Target, an acylphosphatase from Bacillota: MERRKYLFKGRVQGVGFRFRCFSIANELKLTGFVKNEYDGSVSMEVQGEGMIIERMIEKLYQQPFIEIEQIHYHLLNIKENEKSFEIRY

Starting antibody Fv: VH: QVQLVQSGAEVKKPGASVKVSCKASGYSFVFPLMHWVRQAPGQGLEWMGYINLLTGRAKYNEKFKGKATMTSDTSASTAYMELSSLRSDDTAVYYCARFTQRGLDDNDYWGQGTTVTVSS VL: DIVMTQSPSTLSASVGDRVTITCKASQSINDELAWYQQKPGKAPKLLISDADDLQSGVPSRFSGSGSGTEFTLTISSLQPDDFATYFCQQYDDTPYTFGQGTKLEIK

Folding the sequences together gives this model.
């Protein structure tokens, strides 16, 4: 169980990326949130088993119209009692 | 450990084409982008673009559109780059590379390079 | 395209010297800059990412600094193994671009 903060750069805004994150994370039973950034990037905090998080990332690379060109992350402390994955604005 | 092994050197005449391969081993598809970089003799490095090994979708540096065609064979973990209508100024070493990602405990990986010589 | 300009193009120095290589971007690239070392006949090797983040296995005599448009690579005490060409690369926006290179010659 770990929590990761991701930053995605590329063709990631205006292409349904946050909805794909939401759908995939809930399918995989991951929790957290995803948010557009003002510089055109997308940030995501996601919590779950590391291998399942990596499966989410693999699925995101395969989504139509989305092109992740750069991906960065660092570990965060676990957030207790998080139950869902949300889109934040 | 990621290792990138490229096909061997090629000597071609102007007007011909060449297809360079880059086989990845130990590669995680979590980071499926394979980049191509060229280096002309005695010159610097030029980014040519990337291909997503999972989807086969490529992005090209505009300078190389129409010259380079990137393809992949996901089942073989292999990227290809075809150069068409070769000219003498296409003579260069062509590298495949996986660039590092910020915040990951990971490094970059480069193929050994494929020398393409176009001589008239 | 973001133009990366390195200086100097060639640098001659002695073992033990402190050397500095500069890379200037034509627009802000924040800290999204890498430094590569390339030895003759070999692929480039990543030394520094994100302007100042030293890669694992790279000797501590290498350091990077800068943000925005101006960046430096410093070798604090030059060793014979440091003879090579050095490139900066921005990855802030595509097409990704490299500086023209700095050839470091050991006297």
């Amino acid at each position: 169980m770990e929590r990761r903060k991701y930053l995605f750069k590329g063709r990631v805004q205006g292409v349904g990326f946050r909805f794909r994150c939401f759908s995939i994370a809930n399918e995989l039973k991951l929790t957290g949130f995803v948010k557009n950034e003002y510089d055109g990037s997308v940030s995501m905090e996601v919590q779950g088993e590391g291998m399942i998080i990596e499966r989410m990332i693999e699925k995101l690379y395969q989504q139509p119209f989305i092109e992740i060109e750069q991906i960065h992350y660092h570990l965060l402390n676990i957030k207790e009692n998080e139950k869902s994955f949300e889109i934040r604005y | 450990q990621v290792q990138l092994v490229q096909s061997g050197a090629e000597v071609k005449k102007p007007g011909a084409s060449v297809k360079v391969s880059c086989k990845a081993s130990g590669y995680s598809f979590v980071f499926p982008l394979m980049h191509w970089v060229r280096q002309a003799p005695g010159q610097g490095l030029e980014w040519m673009g990337y291909i997503n090994l999972l989807t086969g979708r490529a992005k090209y540096n505009e300078k190389f559109k129409g010259k380079a065609t990137m393809t992949s064979d996901t089942s073989a973990s292999t990227a290809y780059m075809e150069l068409s209508s070769l000219r003498s100024d296409d003579t260069a070493v062509y590298y495949c590379a996986r660039f590092t990602q910020r915040g990951l405990d990971d490094n970059d990986y480069w193929g050994q390079g494929t020398t393409v010589t176009v001589s008239s | 395209d973001i133009v990366m300009t390195q200086s100097p193009s060639t640098l001659s120095a002695s073992v033990g010297d402190r050397v500095t290589i500069t890379c200037k971007a034509s627009q802000s690239i924040n800290d999204e800059l890498a430094w590569y070392q390339q030895k003759p006949g070999k692929a480039p090797k990543l030394l520094i990412s994100d302007a100042d983040d030293l890669q694992s296995g790279v000797p501590s005599r290498f350091s990077g600094s800068g943000s925005g448009t101006e960046f430096t690579l410093t070798i604090s005490s030059l060793q014979p193994d440091d003879f090579a060409t050095y490139f900066c690369q921005q990855y802030d926006d595509t097409p990704y671009t490299f500086g023209q290179g700095t050839k470091l010659e050991i006297k």

The site spans a target helix (E54, I57, E58, Y61, Q62), a loop (Q63, P64, E67, I68) and strands carrying K9 and E69 to Y73. Binder residues take the prefix H: (heavy) or L: (light) and are numbered sequentially along each chain; unprefixed residues are the target's.

All structures and outcomes here are computed, and none has been checked by experiment. Each step mutates the template, the best design so far, and is compared with it.

## Step 1

H:L33 rests against Y61 and E69, the L:Y91 backbone hydrogen-bonds to Q70, and L:Y96 grazes E69 and Q70. What follows from L to H at position H:33, Y to K at L:91 and Y to H at L:96?

Result: The calculation strongly disfavors the set and finds no reliable binding arrangement. More polar side chains may weaken packing.

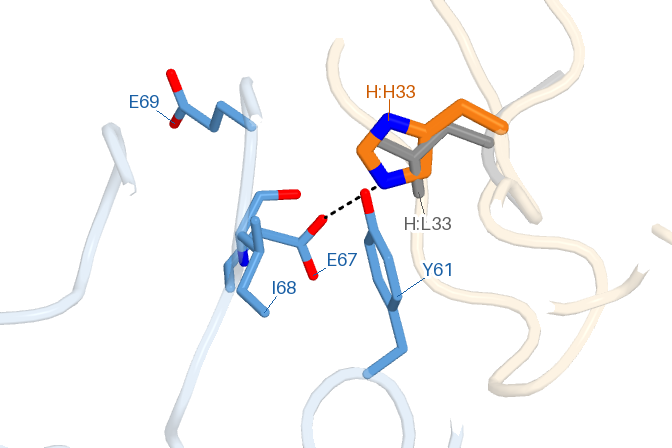
L to H at H:33 near Y61 and E69, with the old side chain gray, the new one orange and target residues blue. The close-ups each come from a single predicted structure, whose polar contacts are dashed; only those that persist from model to model count as bonds in the text.

## Step 2

H:R57 forms a salt bridge with E67 and hydrogen-bonds to the Q63 and I66 backbones, while L:E32 pairs with K9. How do R to L at position H:57 and E to Q at L:32 fare?

Result: The predicted effect is strongly negative, and the binder's placement becomes uncertain. Removing complementary charges is a plausible cause.

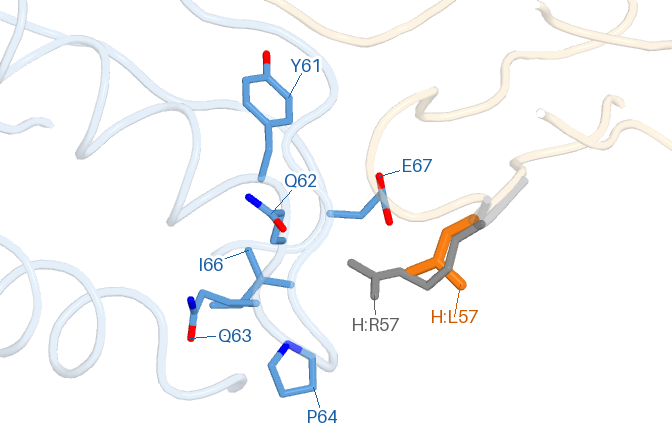
R to L at H:57, overlaid on the earlier pose near Q63, I66 and E67.

## Step 3

H:N52 hydrogen-bonds to the Y61 backbone, and the L:Y91 backbone to Q70. What about N to I at position H:52 with Y to D at L:91?

Result: The pair is heavily disfavored, leaving no dependable complex. Isoleucine cannot make asparagine's side-chain hydrogen bond, which may contribute.

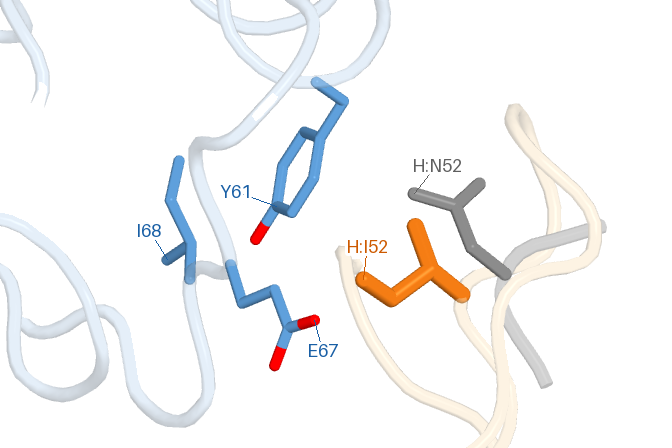
N to I at H:52 near Y61, E67 and I68.

## Step 4

H:Y50 touches and hydrogen-bonds to E69; H:Q101 touches I71 and bonds to its backbone. What do Y to W at position H:50 and Q to D at H:101 do?

Result: The predicted effect is about neutral, and the template stays. H:W50 lies against E67 and E69, H:D101 meets H72, and H:R102 loses its backbone bond to Y73. New packing may offset the lost hydrogen bonds.

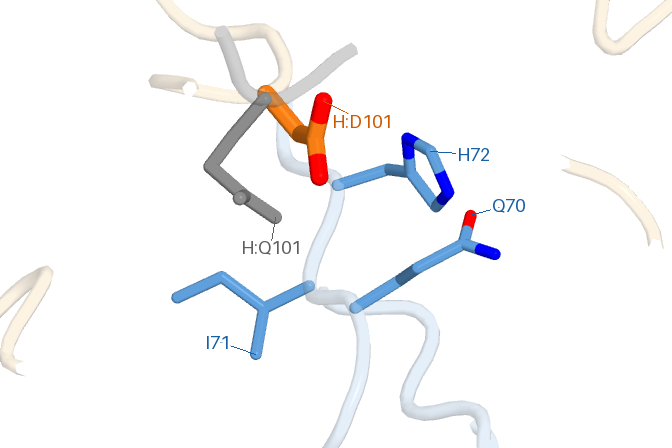
Q to D at H:101 near Q70, I71 and H72.

## Step 5

H:P32 sits against Y61, H:G103 skims Y73, and L:Y96 brushes E69 and Q70. What comes of P to F at position H:32, G to A at H:103 and Y to T at L:96?

Result: A large negative effect is predicted, with no trustworthy placement. Proline restricts a backbone and glycine frees it, so replacing them may reshape the loops.

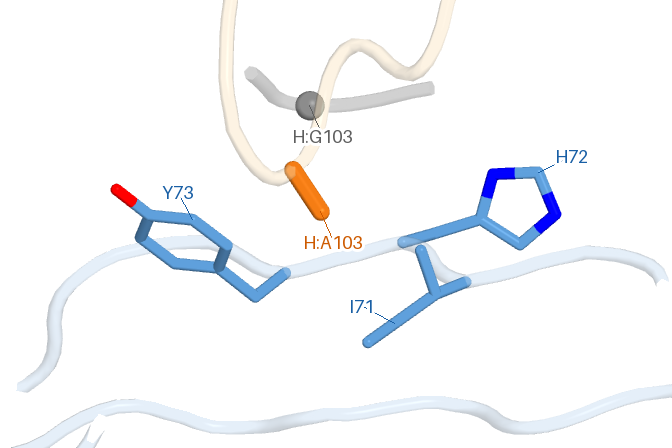
G to A at H:103, overlaid on the earlier pose near I71, H72 and Y73.

## Step 6

Neither H:A58 nor L:D53 contacts the target consistently. Do A to T at position H:58 and D to T at L:53 matter?

Result: The calculation is roughly indifferent, and neither is kept. The threonines also lack lasting contacts. H:N52 gains a bond to E67 while H:V30 and H:F31 lose packing, shifts with no obvious explanation.

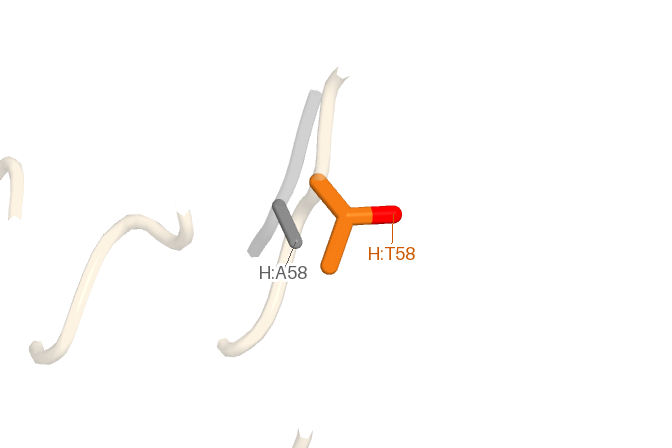
A to T at H:58, with no target residue near enough to draw.

## Step 7

H:L33 contacts Y61 and E69, and L:E32 pairs with K9. What happens with L to R at position H:33 and E to A at L:32?

Result: This variant is strongly disfavored and cannot be placed reliably. Arginine may fit poorly in leucine's space despite the nearby acid, and alanine cannot form a salt bridge.

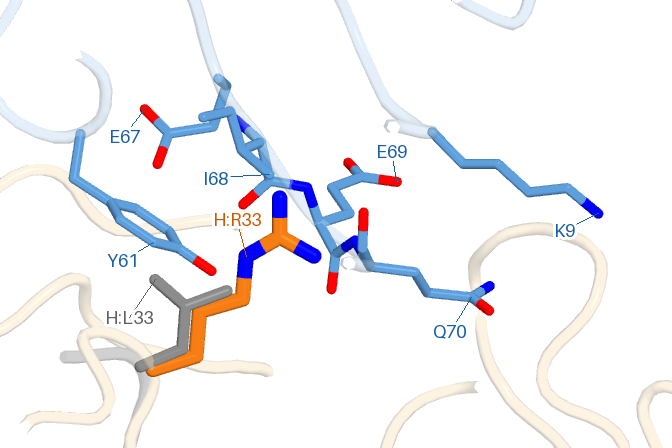
L to R at H:33, overlaid on the earlier pose near Y61, E67 and E69.

## Step 8

In CDR-H3, H:Q101 bonds to the I71 backbone, H:R102 touches H72 and pairs backbones with Y73, and H:L104 leans on Y73. How do Q to W at position H:101, R to L at H:102 and L to I at H:104 fare?

Result: The calculation favors them, and all three enter the template. H:W101 packs against Q70, H:L102 only grazes the strand, and H:I104 stays on Y73. L:Y96 gains a hydrogen bond to Q70, so better engagement of that residue may outweigh the lost backbone bonds.

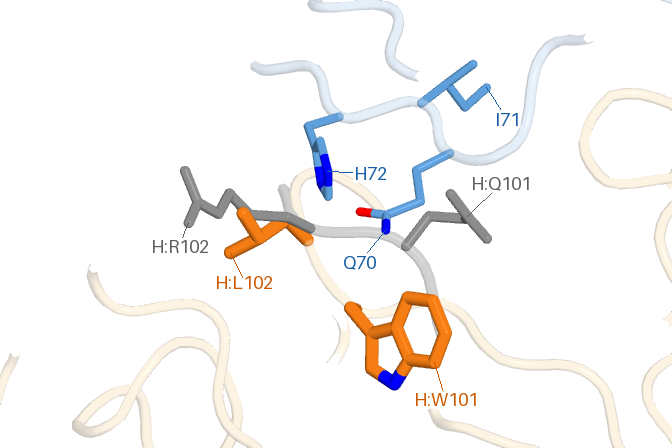
R to L at H:102 and Q to W at H:101 near Q70, I71 and H72.

## Step 9

H:K59 forms a salt bridge with E69, L:T94 brushes E69, and L:Y96 bonds to Q70. What follows from K to E at position H:59, T to H at L:94 and Y to Q at L:96?

Result: The prediction is sharply negative, with no credible complex. Glutamate facing E69 could turn attraction into repulsion, though the light-chain mutations may share the blame.

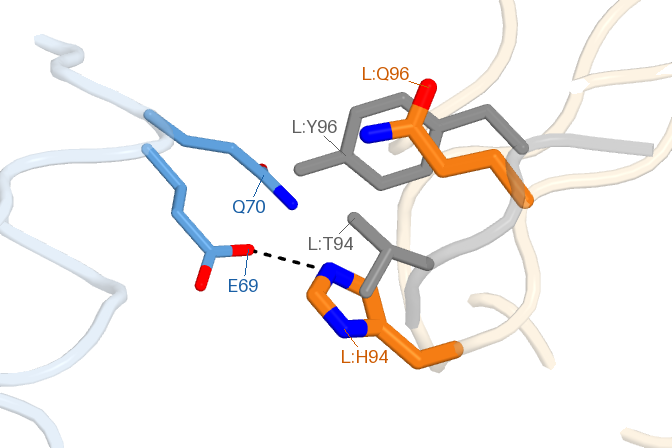
Y to Q at L:96 and T to H at L:94 near E69 and Q70.

## Step 10

H:P32 touches Y61, H:Y50 touches E69 and now bonds to E67, and L:Y96 bonds to Q70. What about P to L at position H:32, Y to I at H:50 and Y to F at L:96?

Result: The trio is strongly disfavored, its placement unresolved. Losing both tyrosine hydroxyls beside polar target residues may hurt, as may losing proline's rigidity.

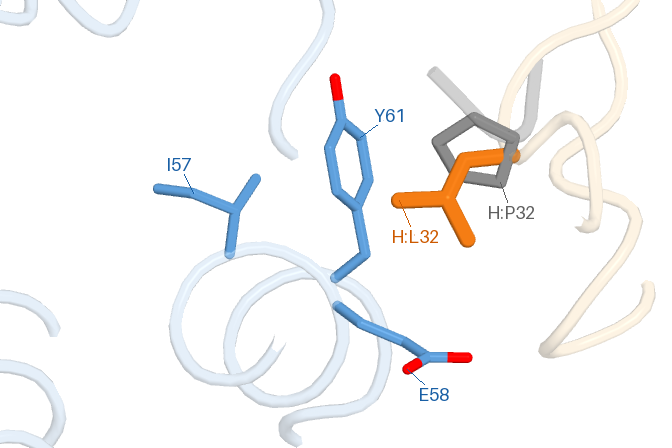
P to L at H:32, overlaid on the earlier pose near I57, E58 and Y61.

## Step 11

H:R57 bonds to the Q63 backbone, and H:I104 rests on Y73. What do R to Y at position H:57 and I to V at H:104 bring?

Result: The predicted effect is negative. H:Y57 lies against E67 without the Q63 bond, and H:V104, perhaps too short, loses steady contact. H:L33 and H:N52 also let go of Y61, which new hydrogen bonds to E67 and E69 apparently cannot offset.

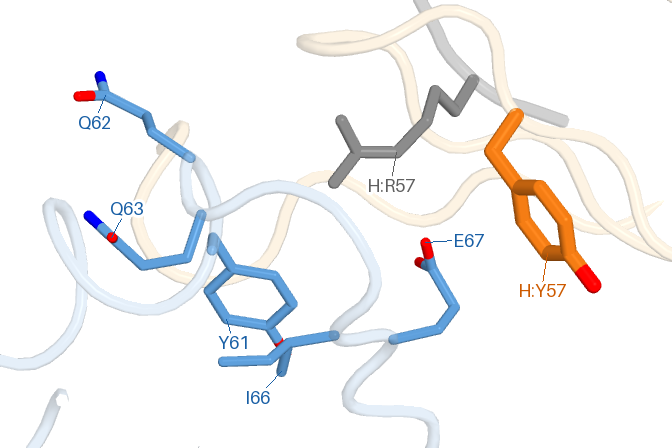
R to Y at H:57 near Y61, Q63 and E67.

## Step 12

H:F29 lies against E58, and H:W101 against Q70. How does the template respond to F to K at position H:29 and W to Q at H:101?

Result: The pair is strongly favored and carried forward. H:K29 keeps the packing and adds a salt bridge to E58, a natural match for this acidic helix. H:Q101 only brushes H72, but H:L102 now touches Q70 and pairs backbones with I71. H:Y50 regains its E69 bond, while L:Y96 loses its Q70 bond. Either mutation could drive the gain.

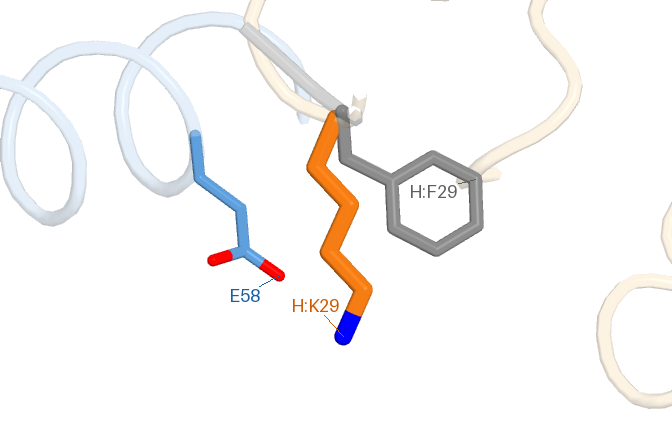
F to K at H:29 beside E58.

## Step 13

H:V30 contacts E54 and I57, while H:L102 engages Q70 and the I71 backbone. What comes of V to L at position H:30 and L to R at H:102?

Result: The calculation strongly disfavors the pair. H:L30 keeps both neighbors and adds a backbone bond to Y61, H:R102 moves to H72, and L:E32 loses a bond to Q70. The larger leucine may nudge the binder off its strand contacts, despite gains along the target loop.

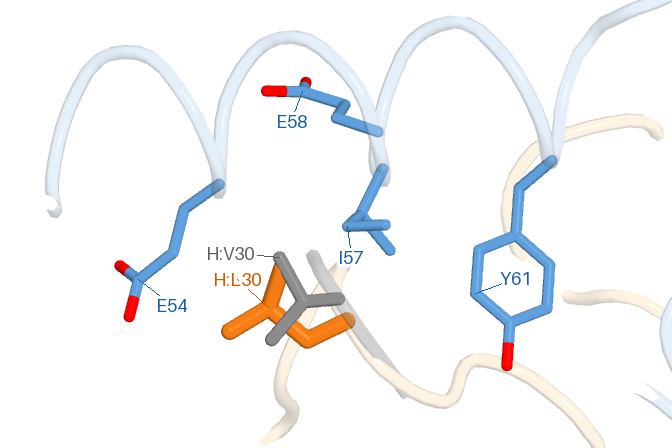
V to L at H:30 near E54, I57 and Y61.

## Step 14

H:F31 packs against I71, and H:L102 meets Q70 and the I71 backbone. What about F to Y at position H:31 with L to R at H:102?

Result: The predicted effect is positive, and both join the template. H:Y31 stays on I71, H:R102 touches H72 and pairs backbones with Y73, and H:Q101 regains its I71 backbone bond while touching I71 and H72. This fuller grip on the strand probably helps. The same arginine appears in step 13, so its value seems to depend on context.

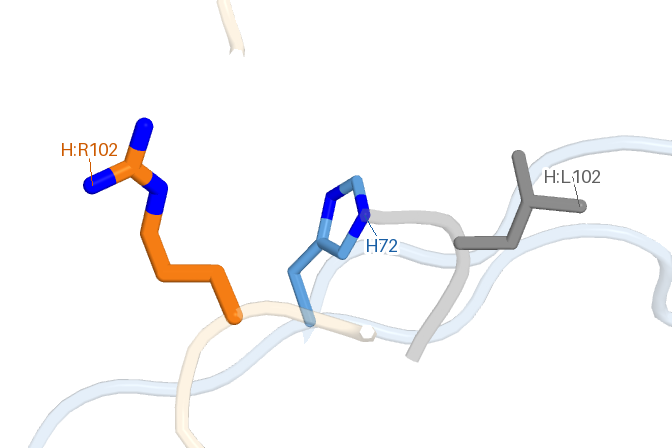
L to R at H:102 beside H72, with the old binder overlaid on the new pose.

## Step 15

H:Y31 touches I71, while L:E32 packs and pairs with K9 and bonds to Q70. What follows from Y to F at position H:31 and E to D at L:32?

Result: Though conservative, the mutations are heavily disfavored. H:F31 still touches I71. L:D32 keeps only the salt bridge, and H:L33 leaves Y61. The shorter acid, the missing hydroxyl or both may be responsible.

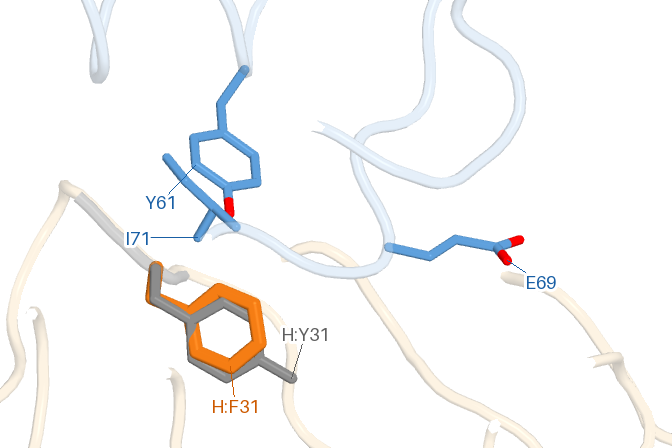
Y to F at H:31 near Y61, E69 and I71.

## Step 16

H:Y31 rests on I71, and H:R57 bonds to the Q63 backbone. How do Y to M at position H:31 and R to V at H:57 fare?

Result: The predicted loss is large, and no reliable arrangement emerges. Valine lacks arginine's reach and hydrogen-bond donors, which may be part of the reason.

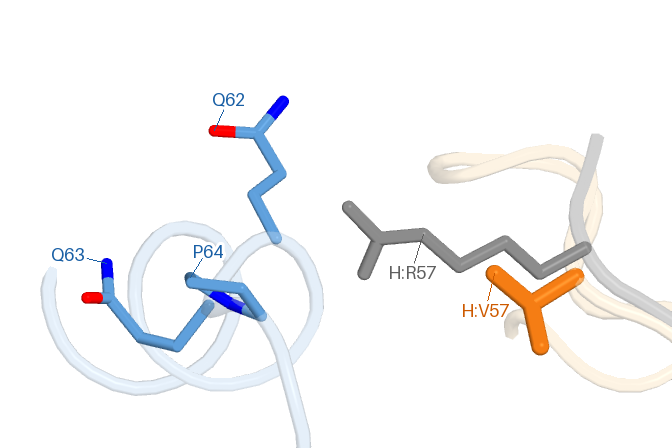
R to V at H:57, overlaid on the earlier pose near Q62, Q63 and P64.

## Step 17

H:R57 holds the Q63 backbone, and the L:Y91 backbone bonds to Q70. What happens with R to I at position H:57 and Y to Q at L:91?

Result: The calculation strongly disfavors this variant. L:Q91 keeps the backbone bond, but H:I57 finds no lasting contact, the binder shifts, and L:E32 loses its Q70 bond. Arginine may serve as an anchor.

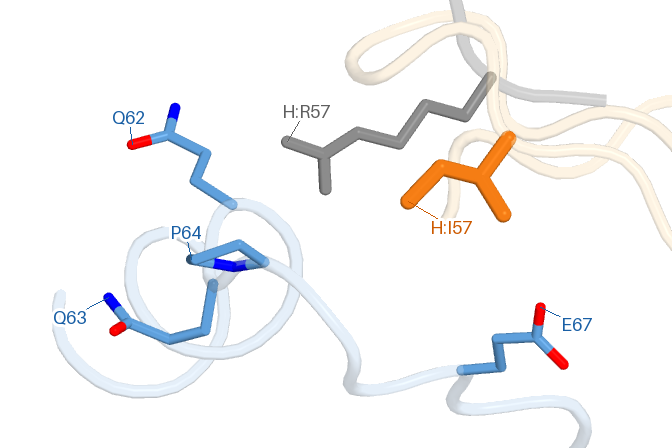
R to I at H:57 near Q62, Q63, P64 and E67.

## Step 18

H:Y31 contacts I71, and L:Y91 bonds to Q70 through its backbone. What do Y to P at position H:31 and Y to Q at L:91 do?

Result: The predicted effect is strongly negative. H:P31 touches Y61, I68, Q70 and I71, and L:Q91 keeps its bond. However, H:V30 leaves E54 and I57, and H:K29 trades packing on E58 for bonds to E54 and Y61. Proline may distort CDR-H1 even as it gains neighbors.

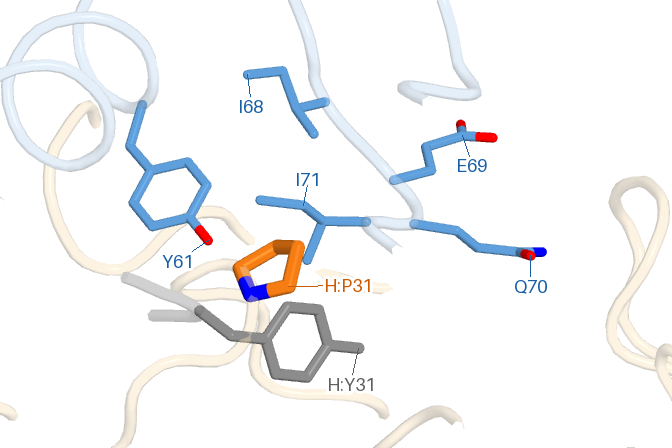
Y to P at H:31 near Y61, I68, Q70 and I71.

## What the predictions favor

The best design overall comes from step 14: VH: QVQLVQSGAEVKKPGASVKVSCKASGYSKVYPLMHWVRQAPGQGLEWMGYINLLTGRAKYNEKFKGKATMTSDTSASTAYMELSSLRSDDTAVYYCARFTQRGIDDNDYWGQGTTVTVSS VL: DIVMTQSPSTLSASVGDRVTITCKASQSINDELAWYQQKPGKAPKLLISDADDLQSGVPSRFSGSGSGTEFTLTISSLQPDDFATYFCQQYDDTPYTFGQGTKLEIK

The calculation strongly favors it over the start, from which it differs by F to K at H:29, F to Y at H:31 and L to I at H:104.

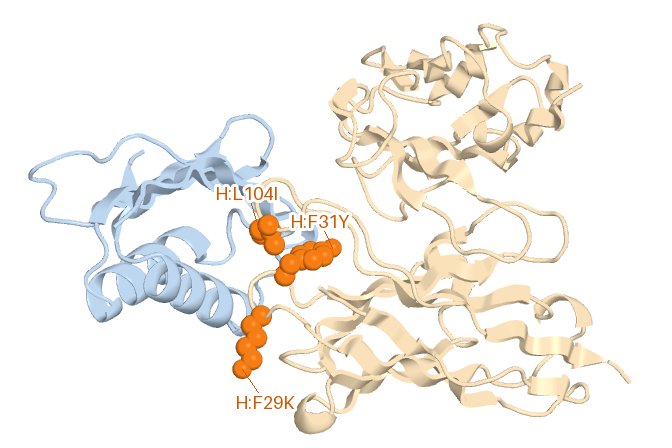
The whole final complex, with the target pale blue, the binder pale orange and side chains that differ from the start as orange spheres.

Since mutations always come in groups, individual preferences are inferences. Along the helix, the predictions favor a positive H:K29 facing E58, a compact H:V30 on E54 and I57, and nonpolar H:P32 and H:L33 on Y61. H:N52 bonds to the Y61 backbone, while H:L54 and H:T55 cover Q62.

The target loop and neighboring acids suit long hydrogen-bond donors: H:R57 for the Q63 backbone and H:K59 for E67 and E69, beside an aromatic at H:50. On the strands, the favored set is H:Y31 against I71, H:Q101 and H:R102 bonding to the target backbone, and hydrophobic H:I104 on Y73. L:E32 has the length and charge to reach K9 and Q70, and the L:Y91 backbone also holds Q70.

The predictions argue against uncharged replacements at H:57, a shorter or neutral residue at L:32, an acid at H:59, polar residues at H:33, extra bulk at H:30 or H:32, and giving up tyrosine at H:31, L:91 or L:96.